The target here was a RiboL-PSP-HEPN domain-containing protein from Bacteria, and the stretch modelled may be only one domain of it. HEPN domains are compact helical folds, many of them found in proteins that act on RNA. The binder was a minibinder of 69 residues.

Target sequence: MREFRDYLRYARKYLSSAEDKIQKQEDAEWLLIPAIILAWSAMESFVNNRCNDLSSLPSDMFEMHEKAFLQEKRLRFEDSGANIGKFVLEGNEYQALENKIFFLLSKMGSHDATNLKGGALWQRFKSFKDVRDSLAHPRRDTEIVLTIQVVNDFIETAQELIQVISERIWKMRLDF

Starting binder sequence: DLYNDVLHYILRKLKKKKIKVNKKVLQSMLRAAYEFEETGKPVDVEIEYERDGKKKTLKFTIESEEEVR

Co-folded model of the target and the binder:
Amino acid sequence: MREFRDYLRYARKYLSSAEDKIQKQEDAEWLLIPAIILAWSAMESFVNNRCNDLSSLPSDMFEMHEKAFLQEKRLRFEDSGANIGKFVLEGNEYQALENKIFFLLSKMGSHDATNLKGGALWQRFKSFKDVRDSLAHPRRDTEIVLTIQVVNDFIETAQELIQVISERIWKMRLDF
Amino acid sequence: DLYNDVLHYILRKLKKKKIKVNKKVLQSMLRAAYEFEETGKPVDVEIEYERDGKKKTLKFTIESEEEVR
Repeated sequence: MREFRDYLRYARKYLSSAEDKIQKQEDAEWLLIPAIILAWSAMESFVNNRCNDLSSLPSDMFEMHEKAFLQEKRLRFEDSGANIGKFVLEGNEYQALENKIFFLLSKMGSHDATNLKGGALWQRFKSFKDVRDSLAHPRRDTEIVLTIQVVNDFIETAQELIQVISERIWKMRLDF
Repeated sequence: DLYNDVLHYILRKLKKKKIKVNKKVLQSMLRAAYEFEETGKPVDVEIEYERDGKKKTLKFTIESEEEVR
């Protein structure tokens, strides 16, 4: 449960170290990039753990294809062996973070809770995702300018998004 | 870990009372497990369920880590 807090804490430590480097007029990009990655990992860790909570507990709330989605597994028809003639969960089928968030909010929240997509927080998340994707797939013609303020905004976006998800699916405010 | 220990502890109580896990029950379980792991303090658990067309409540307190193991 607590890994997302550790990731946010580590991201803030990298950001603080980057501030020290910039104050000394030194290159800080090597500290800002890890801060971004860790803030992103905080969101993924939180969301993946919530998907696992829903899929691993005994409940008839979820159809088999929904359990497959939550576990990032493939739904496959068995044509041999002990499970012949049955559908089983086997193999990996990764899901995008935003799709997992919308699934959690749709299934555990109210329909009004799914209006996140049109709000300011989601626009900040999309900007964060675009920068993070560009860092993971660098291109010669793409220039990414990272500042303390941009990275701090991404860390805050991660924390705010985690809080919104928790409030909507648990009706509980987290301590960070 | 303690979070999962609390979830399984609550599941054992629900199974003994034959209470099905629905959305509200799941939310209550997850909140209780998070709160207990986070604070280390006793947590009051309230589980609303329906039996024979009437609303009922299962109430108990998680007092210690030893209790959930």

The site combined a greasy surface with scattered charge. Target helices supplied R5, R50, D53, L54, K107, M108, I169 and W170, while loops supplied M1, L57, P58, S59, M61, G109, K171, M172 and L174. The binder met it with two helices and the loop between them. On helix 1, Y3 lay against M1 and D53, and L11 against P58. On helix 2, K23, L26, Q27, L30, R31, Y34 and E38 ran across the rest of the site. The structures were modelled, and every effect on binding described below likewise comes from a structure prediction model, not from a laboratory test.

The first variant carried E37→V on helix 2, where binder E37 made only slight contact with target M1 and R2. It was predicted to bind more weakly than the starting design, which remained the running best. V37 made no lasting contact with the target, and binder Y3 and Y34 both came away from M1. New hydrogen bonds from N4, H8 and K23 did not make up for this. A likely reason is that valine gave up a negative charge close to the basic R2.

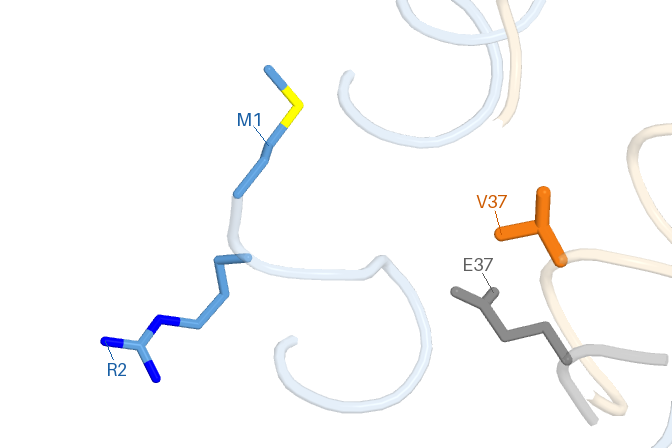
Close-up of E37→V beside target residues M1 and R2, with the old side chain in gray, the new one in orange and the target's residues in blue. In every panel, a dashed line is a polar contact in that particular model; some don't hold up in repeat predictions, and the text doesn't count them.

The next variant joined Y3→H on helix 1 to Q27→L on helix 2. Y3 touched M1 and touched and hydrogen-bonded D53; Q27's side chain hydrogen-bonded the backbone of M108 and I169. The pair underperformed the running best by a wide margin in silico and was dropped. H3 kept D53 but lost M1, while L27 touched M108 and I169 without hydrogen bonds. Histidine's smaller, more polar ring may have been part of the problem, though the two replacements cannot be separated here.

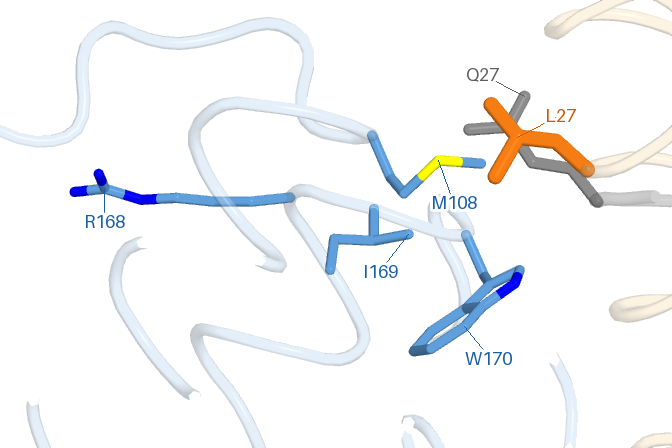
Close-up of Q27→L with target residues M108, R168, I169 and W170.

V21→L changed the loop between the helices, where V21 had formed a hydrogen bond from its own backbone to target S59. This variant was predicted to bind more tightly and became the running best. L21 now rested against L57, P58 and S59, although the backbone hydrogen bond was no longer seen. The larger greasy side chain probably covered more of this loop surface, and as the only replacement it can take the credit.

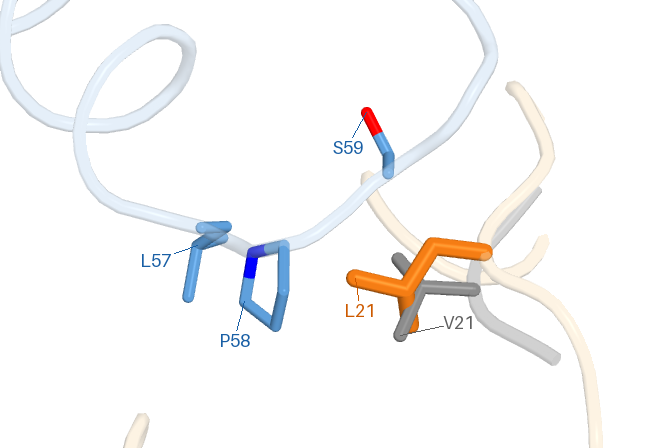
Close-up of V21→L with target residues L57, P58 and S59.

R31→E reversed a charge on helix 2. In the running best, R31's side chain hydrogen-bonded the backbone of W170 and lay against M172. The replacement was predicted to be severely harmful, and R31 stayed. E31 still touched M172 but had lost the hydrogen bond at W170, which is the likeliest reason for the drop.

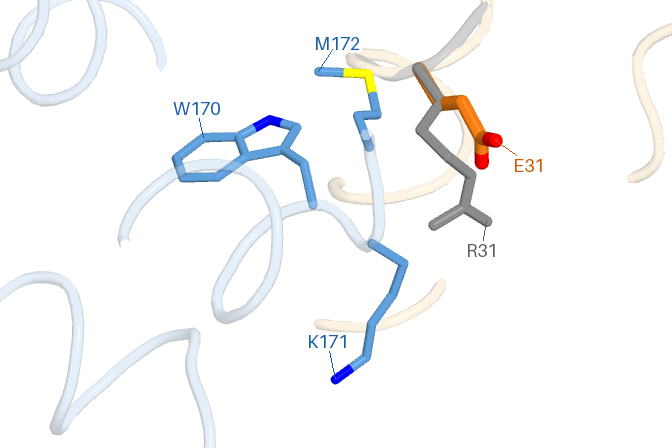
Close-up of R31→E with target residues W170, K171 and M172.

Two helix 2 replacements came next, K23→R and Q27→I. K23 touched M108 and hydrogen-bonded the backbone of G109; Q27 hydrogen-bonded the backbone of M108 and I169. Together they were predicted to weaken binding, and neither was kept. R23 hydrogen-bonded the backbone of M108 but sat near K171, while I27 exchanged its polar contacts for W170. Repulsion between the like charges of R23 and K171 is one plausible cost, but the contacts do not show which replacement mattered more.

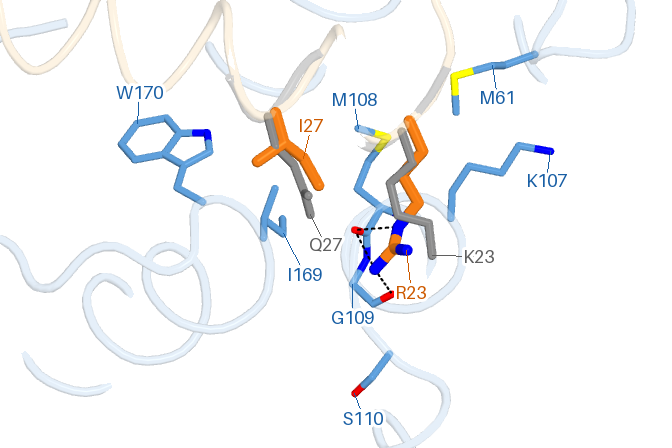
Close-up of K23→R and Q27→I with target residues M61, K107, M108, G109, S110, I169 and W170.

K23→R was then paired with E38→D, also on helix 2. E38 formed salt bridges with R2 and R5 while sitting uncomfortably near the acidic D175. This variant, too, underperformed in silico, and the running best stood. R23 hydrogen-bonded the backbone of K107 and G109 but no longer lay against M108; D38 kept R5 and lost R2. Those losses may have contributed, but with so much retained, the contacts explain the result only in part.

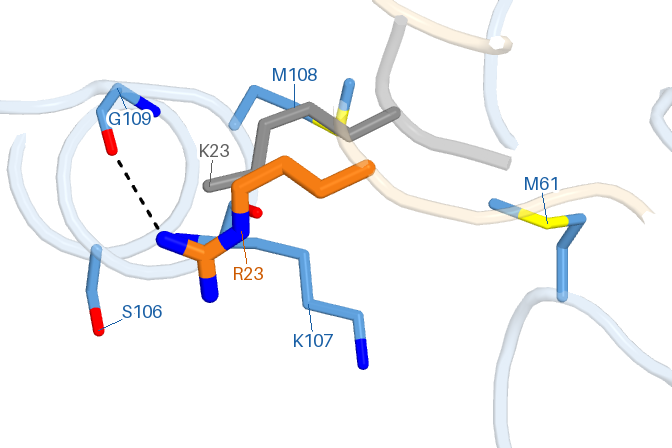
Close-up of K23→R with target residues M61, S106, K107, M108 and G109.

Y34→L and E37→D were tried together. Y34 nestled among M1, M172 and L174 and hydrogen-bonded the backbone of D175; E37 used its own backbone to hydrogen-bond R2. The variant was predicted to bind more weakly and was set aside. L34 held its greasy neighbors and added W170, but it had no polar group with which to replace the bond to D175, a probable cost. D37 touched M1 instead of bonding R2, and E38 lost its salt bridge with R2, so the blame cannot be assigned to one replacement.

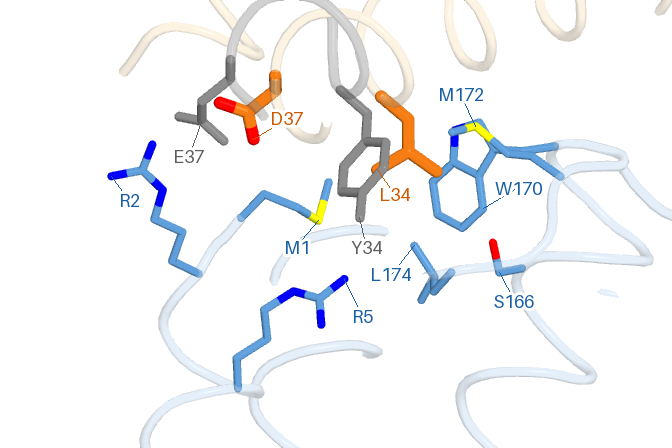
Close-up of Y34→L and E37→D with target residues M1, R2, R5, S166, W170, M172 and L174.

A triple variant combined K23→F, L30→Y and E37→Q. Here K23 touched M108 and hydrogen-bonded the backbone of G109, L30 lay against D53 and W170, and E37 bonded R2 through its backbone. The combination was predicted to be badly harmful, and none of it was carried forward. F23 spread over M61, F62, K107 and M108, and Y30 gained L57 and a hydrogen bond to the backbone of D53, yet Q37 touched nothing lasting. Phenylalanine could not replace lysine's hydrogen bond, which may be one reason among several.

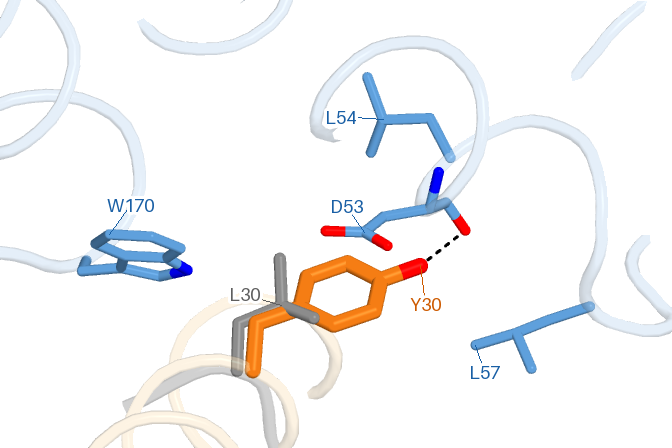
Close-up of L30→Y with target residues D53, L54, L57 and W170.

Another triple followed: Q27→I, L30→Q and E38→D. Q27 hydrogen-bonded the backbone of M108 and I169, L30 touched D53 and W170, and E38 bridged R2 and R5. This variant outperformed its predecessor in silico, and all three replacements entered the running best. The binder shifted on the target. I27 met M108 and W170, Q30 touched L57 and hydrogen-bonded W170, and D38 kept R5 alone. Y34 gained R50, W170 and a hydrogen bond to D53, perhaps enough to outweigh what Y3 and L26 lost. No single replacement can claim the gain.

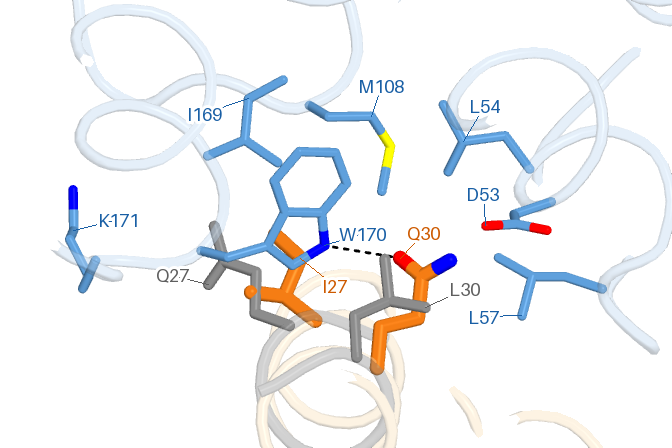
Close-up of Q27→I and L30→Q with target residues D53, L54, L57, M108, I169, W170 and K171.

From this new base, L11→I, K23→F and I27→F were introduced together. L11 rested on P58; K23 touched M61 and M108 and hydrogen-bonded the backbone of K107 and G109; I27 touched M108 and W170. The variant was predicted to bind far more weakly, so the base was kept. The model did not settle on a reliable placement for the binder, leaving no contacts to explain the fall. Added bulk at position 27 is a possible factor, no more.

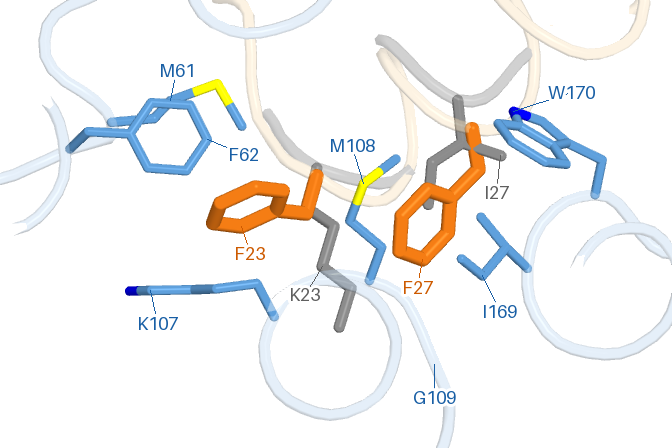
Close-up of K23→F and I27→F with target residues M61, F62, K107, M108, G109, I169 and W170.

H8→N on helix 1 and I27→V on helix 2 made up the next variant. H8 had no lasting contact with the target, whereas I27 lay against M108 and W170. The pair was predicted to be helpful and became the running best. N8 still touched nothing lasting, and V27 kept only W170. Fewer contacts do not explain a gain; perhaps the smaller valine relieved crowding, but H8→N was not tested apart from it.

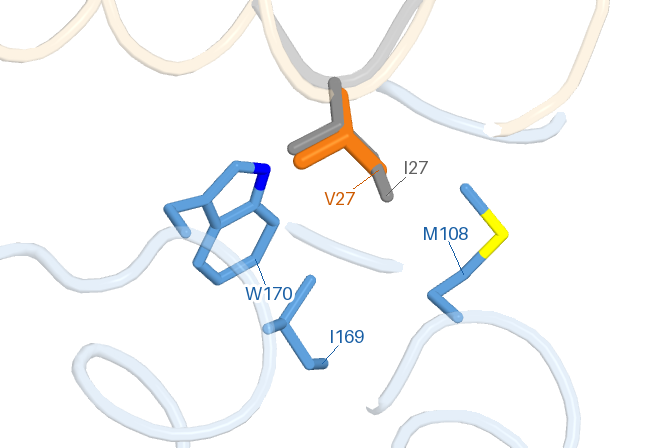
Close-up of I27→V with target residues M108, I169 and W170.

Y3→H returned, this time alone. Y3 lay against D53. The replacement was predicted to be harmful, and tyrosine was retained. H3 still touched D53, R31 gained M172, and Y34 lost a hydrogen bond to R50. These modest changes explain little by themselves, though histidine's smaller, more polar ring may have suited the spot less well.

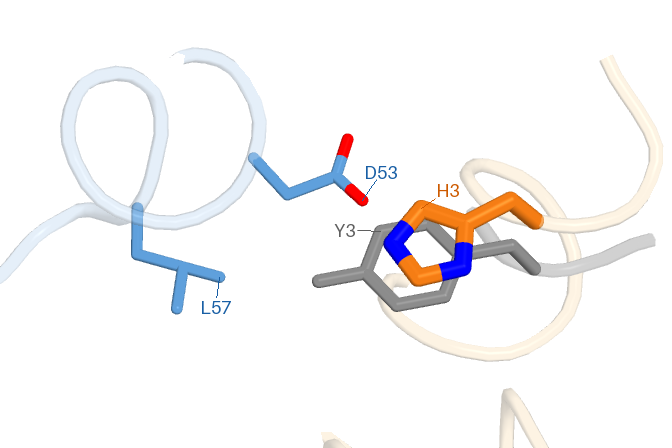
Close-up of Y3→H with target residues D53 and L57.

K23→R, Y34→L and E37→K were combined next. K23 touched M61 and M108 and bonded the backbone of G109; Y34 touched M1, R50, D53, W170 and M172, with hydrogen bonds to R50 and D53; E37 hydrogen-bonded the backbone of M1. The variant was predicted to bind more weakly and was not adopted. R23 bonded the backbone of M108 instead, and K37 found a salt bridge with E3. L34 kept only W170 and M172, and its inability to hydrogen-bond is a likely part of the loss. Y3 picked up contacts with R50 and a bond to D53, evidently not enough.

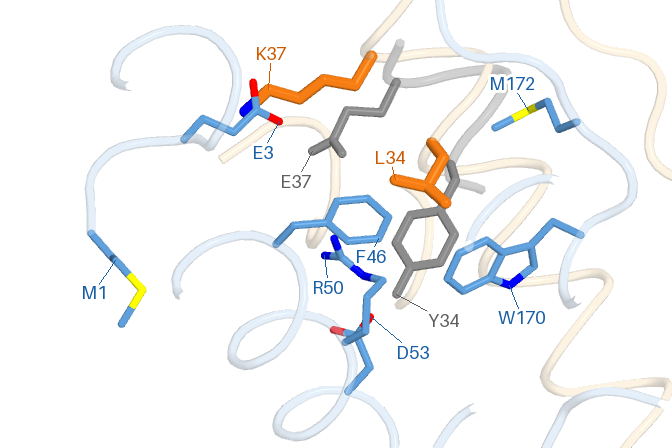
Close-up of Y34→L and E37→K with target residues M1, E3, F46, R50, D53, W170 and M172.

The following variant held N4→M, K23→R and V27→I. N4 had no lasting contact, K23 touched M61 and M108 and bonded the backbone of G109, and V27 lay against W170. It underperformed in silico, leaving the running best in place. M4 only grazed S56, R23 bonded the backbone of M108 and G109 but left M61, and I27 reached M108, I169 and W170. More contact at position 27 thus did not bring a better prediction; the bulkier isoleucine may have fitted less easily, but the three replacements are entangled.

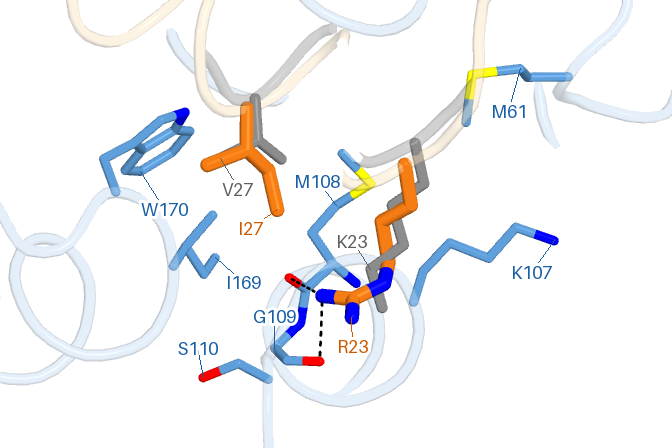
Close-up of K23→R and V27→I with target residues M61, K107, M108, G109, S110, I169 and W170.

L14→V altered a helix 1 residue that made no lasting contact with the target. It was predicted to be harmless, neither strengthening nor weakening binding noticeably, and L14 was kept. V14 did not touch the target either, which fits the unchanged outcome.

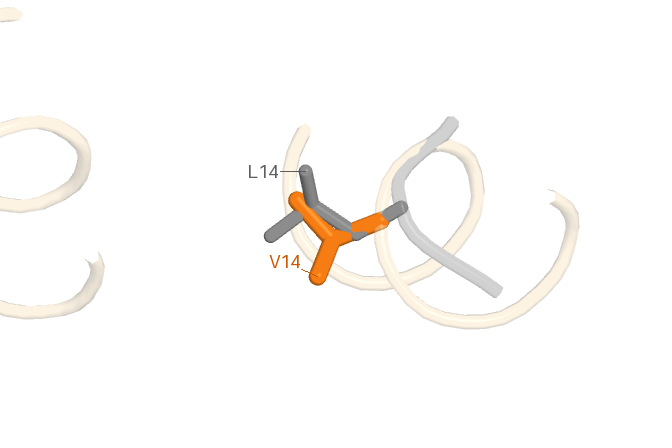
Close-up of L14→V, where no target residue is close enough to be drawn.

The best design overall was therefore the one that had taken up H8→N and I27→V on top of the earlier gains. Relative to the start it carried N8, L21, V27, Q30 and D38, and it was predicted to bind much more tightly, with a confidently modelled interface.

Best binder sequence: DLYNDVLNYILRKLKKKKIKLNKKVLVSMQRAAYEFEDTGKPVDVEIEYERDGKKKTLKFTIESEEEVR

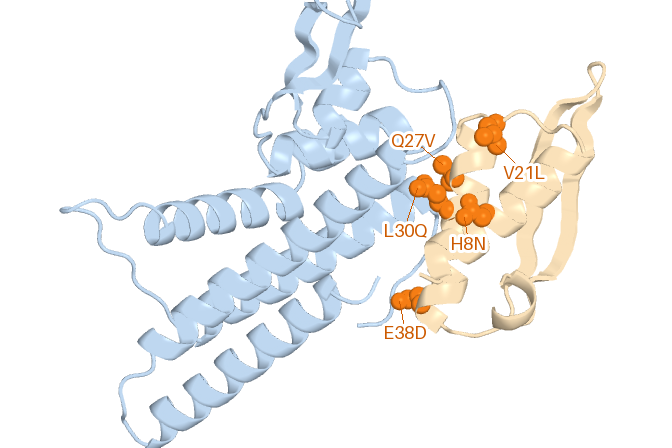
The whole complex, with the target in pale blue, the binder in pale orange, and the side chains that differ from the start (N8, L21, V27, Q30 and D38) as orange spheres.

What the predictions favor for this target is a greasy contact surface with polar groups at chosen points. The clearest lessons come from single replacements. Position 21 favored leucine over valine against the L57–S59 loop; position 31 favored arginine, whose side chain bonds the backbone near W170, and strongly disfavored glutamate; position 3 favored tyrosine over histidine beside D53; and position 37 favored glutamate over valine near the target's first residues.

Other lessons are less certain because edits came together. Tyrosine is the safer choice at 34, where it can touch W170 and M172 while bonding R50 and D53; leucine appeared only in weaker variants. Lysine is likewise safer at 23, since every combination containing arginine or phenylalanine there fared worse. At 27, valine against W170 belonged to the best design, while leucine and phenylalanine appeared only in much weaker ones, and isoleucine gave mixed results. Glutamine at 30 and aspartate at 38, facing W170 and R5, arrived in a successful combination, so their separate worth is unknown. The predictions advise against reversing the charge at 31, against giving up polar groups at 23 and 34, and against assuming that more contact always means tighter binding.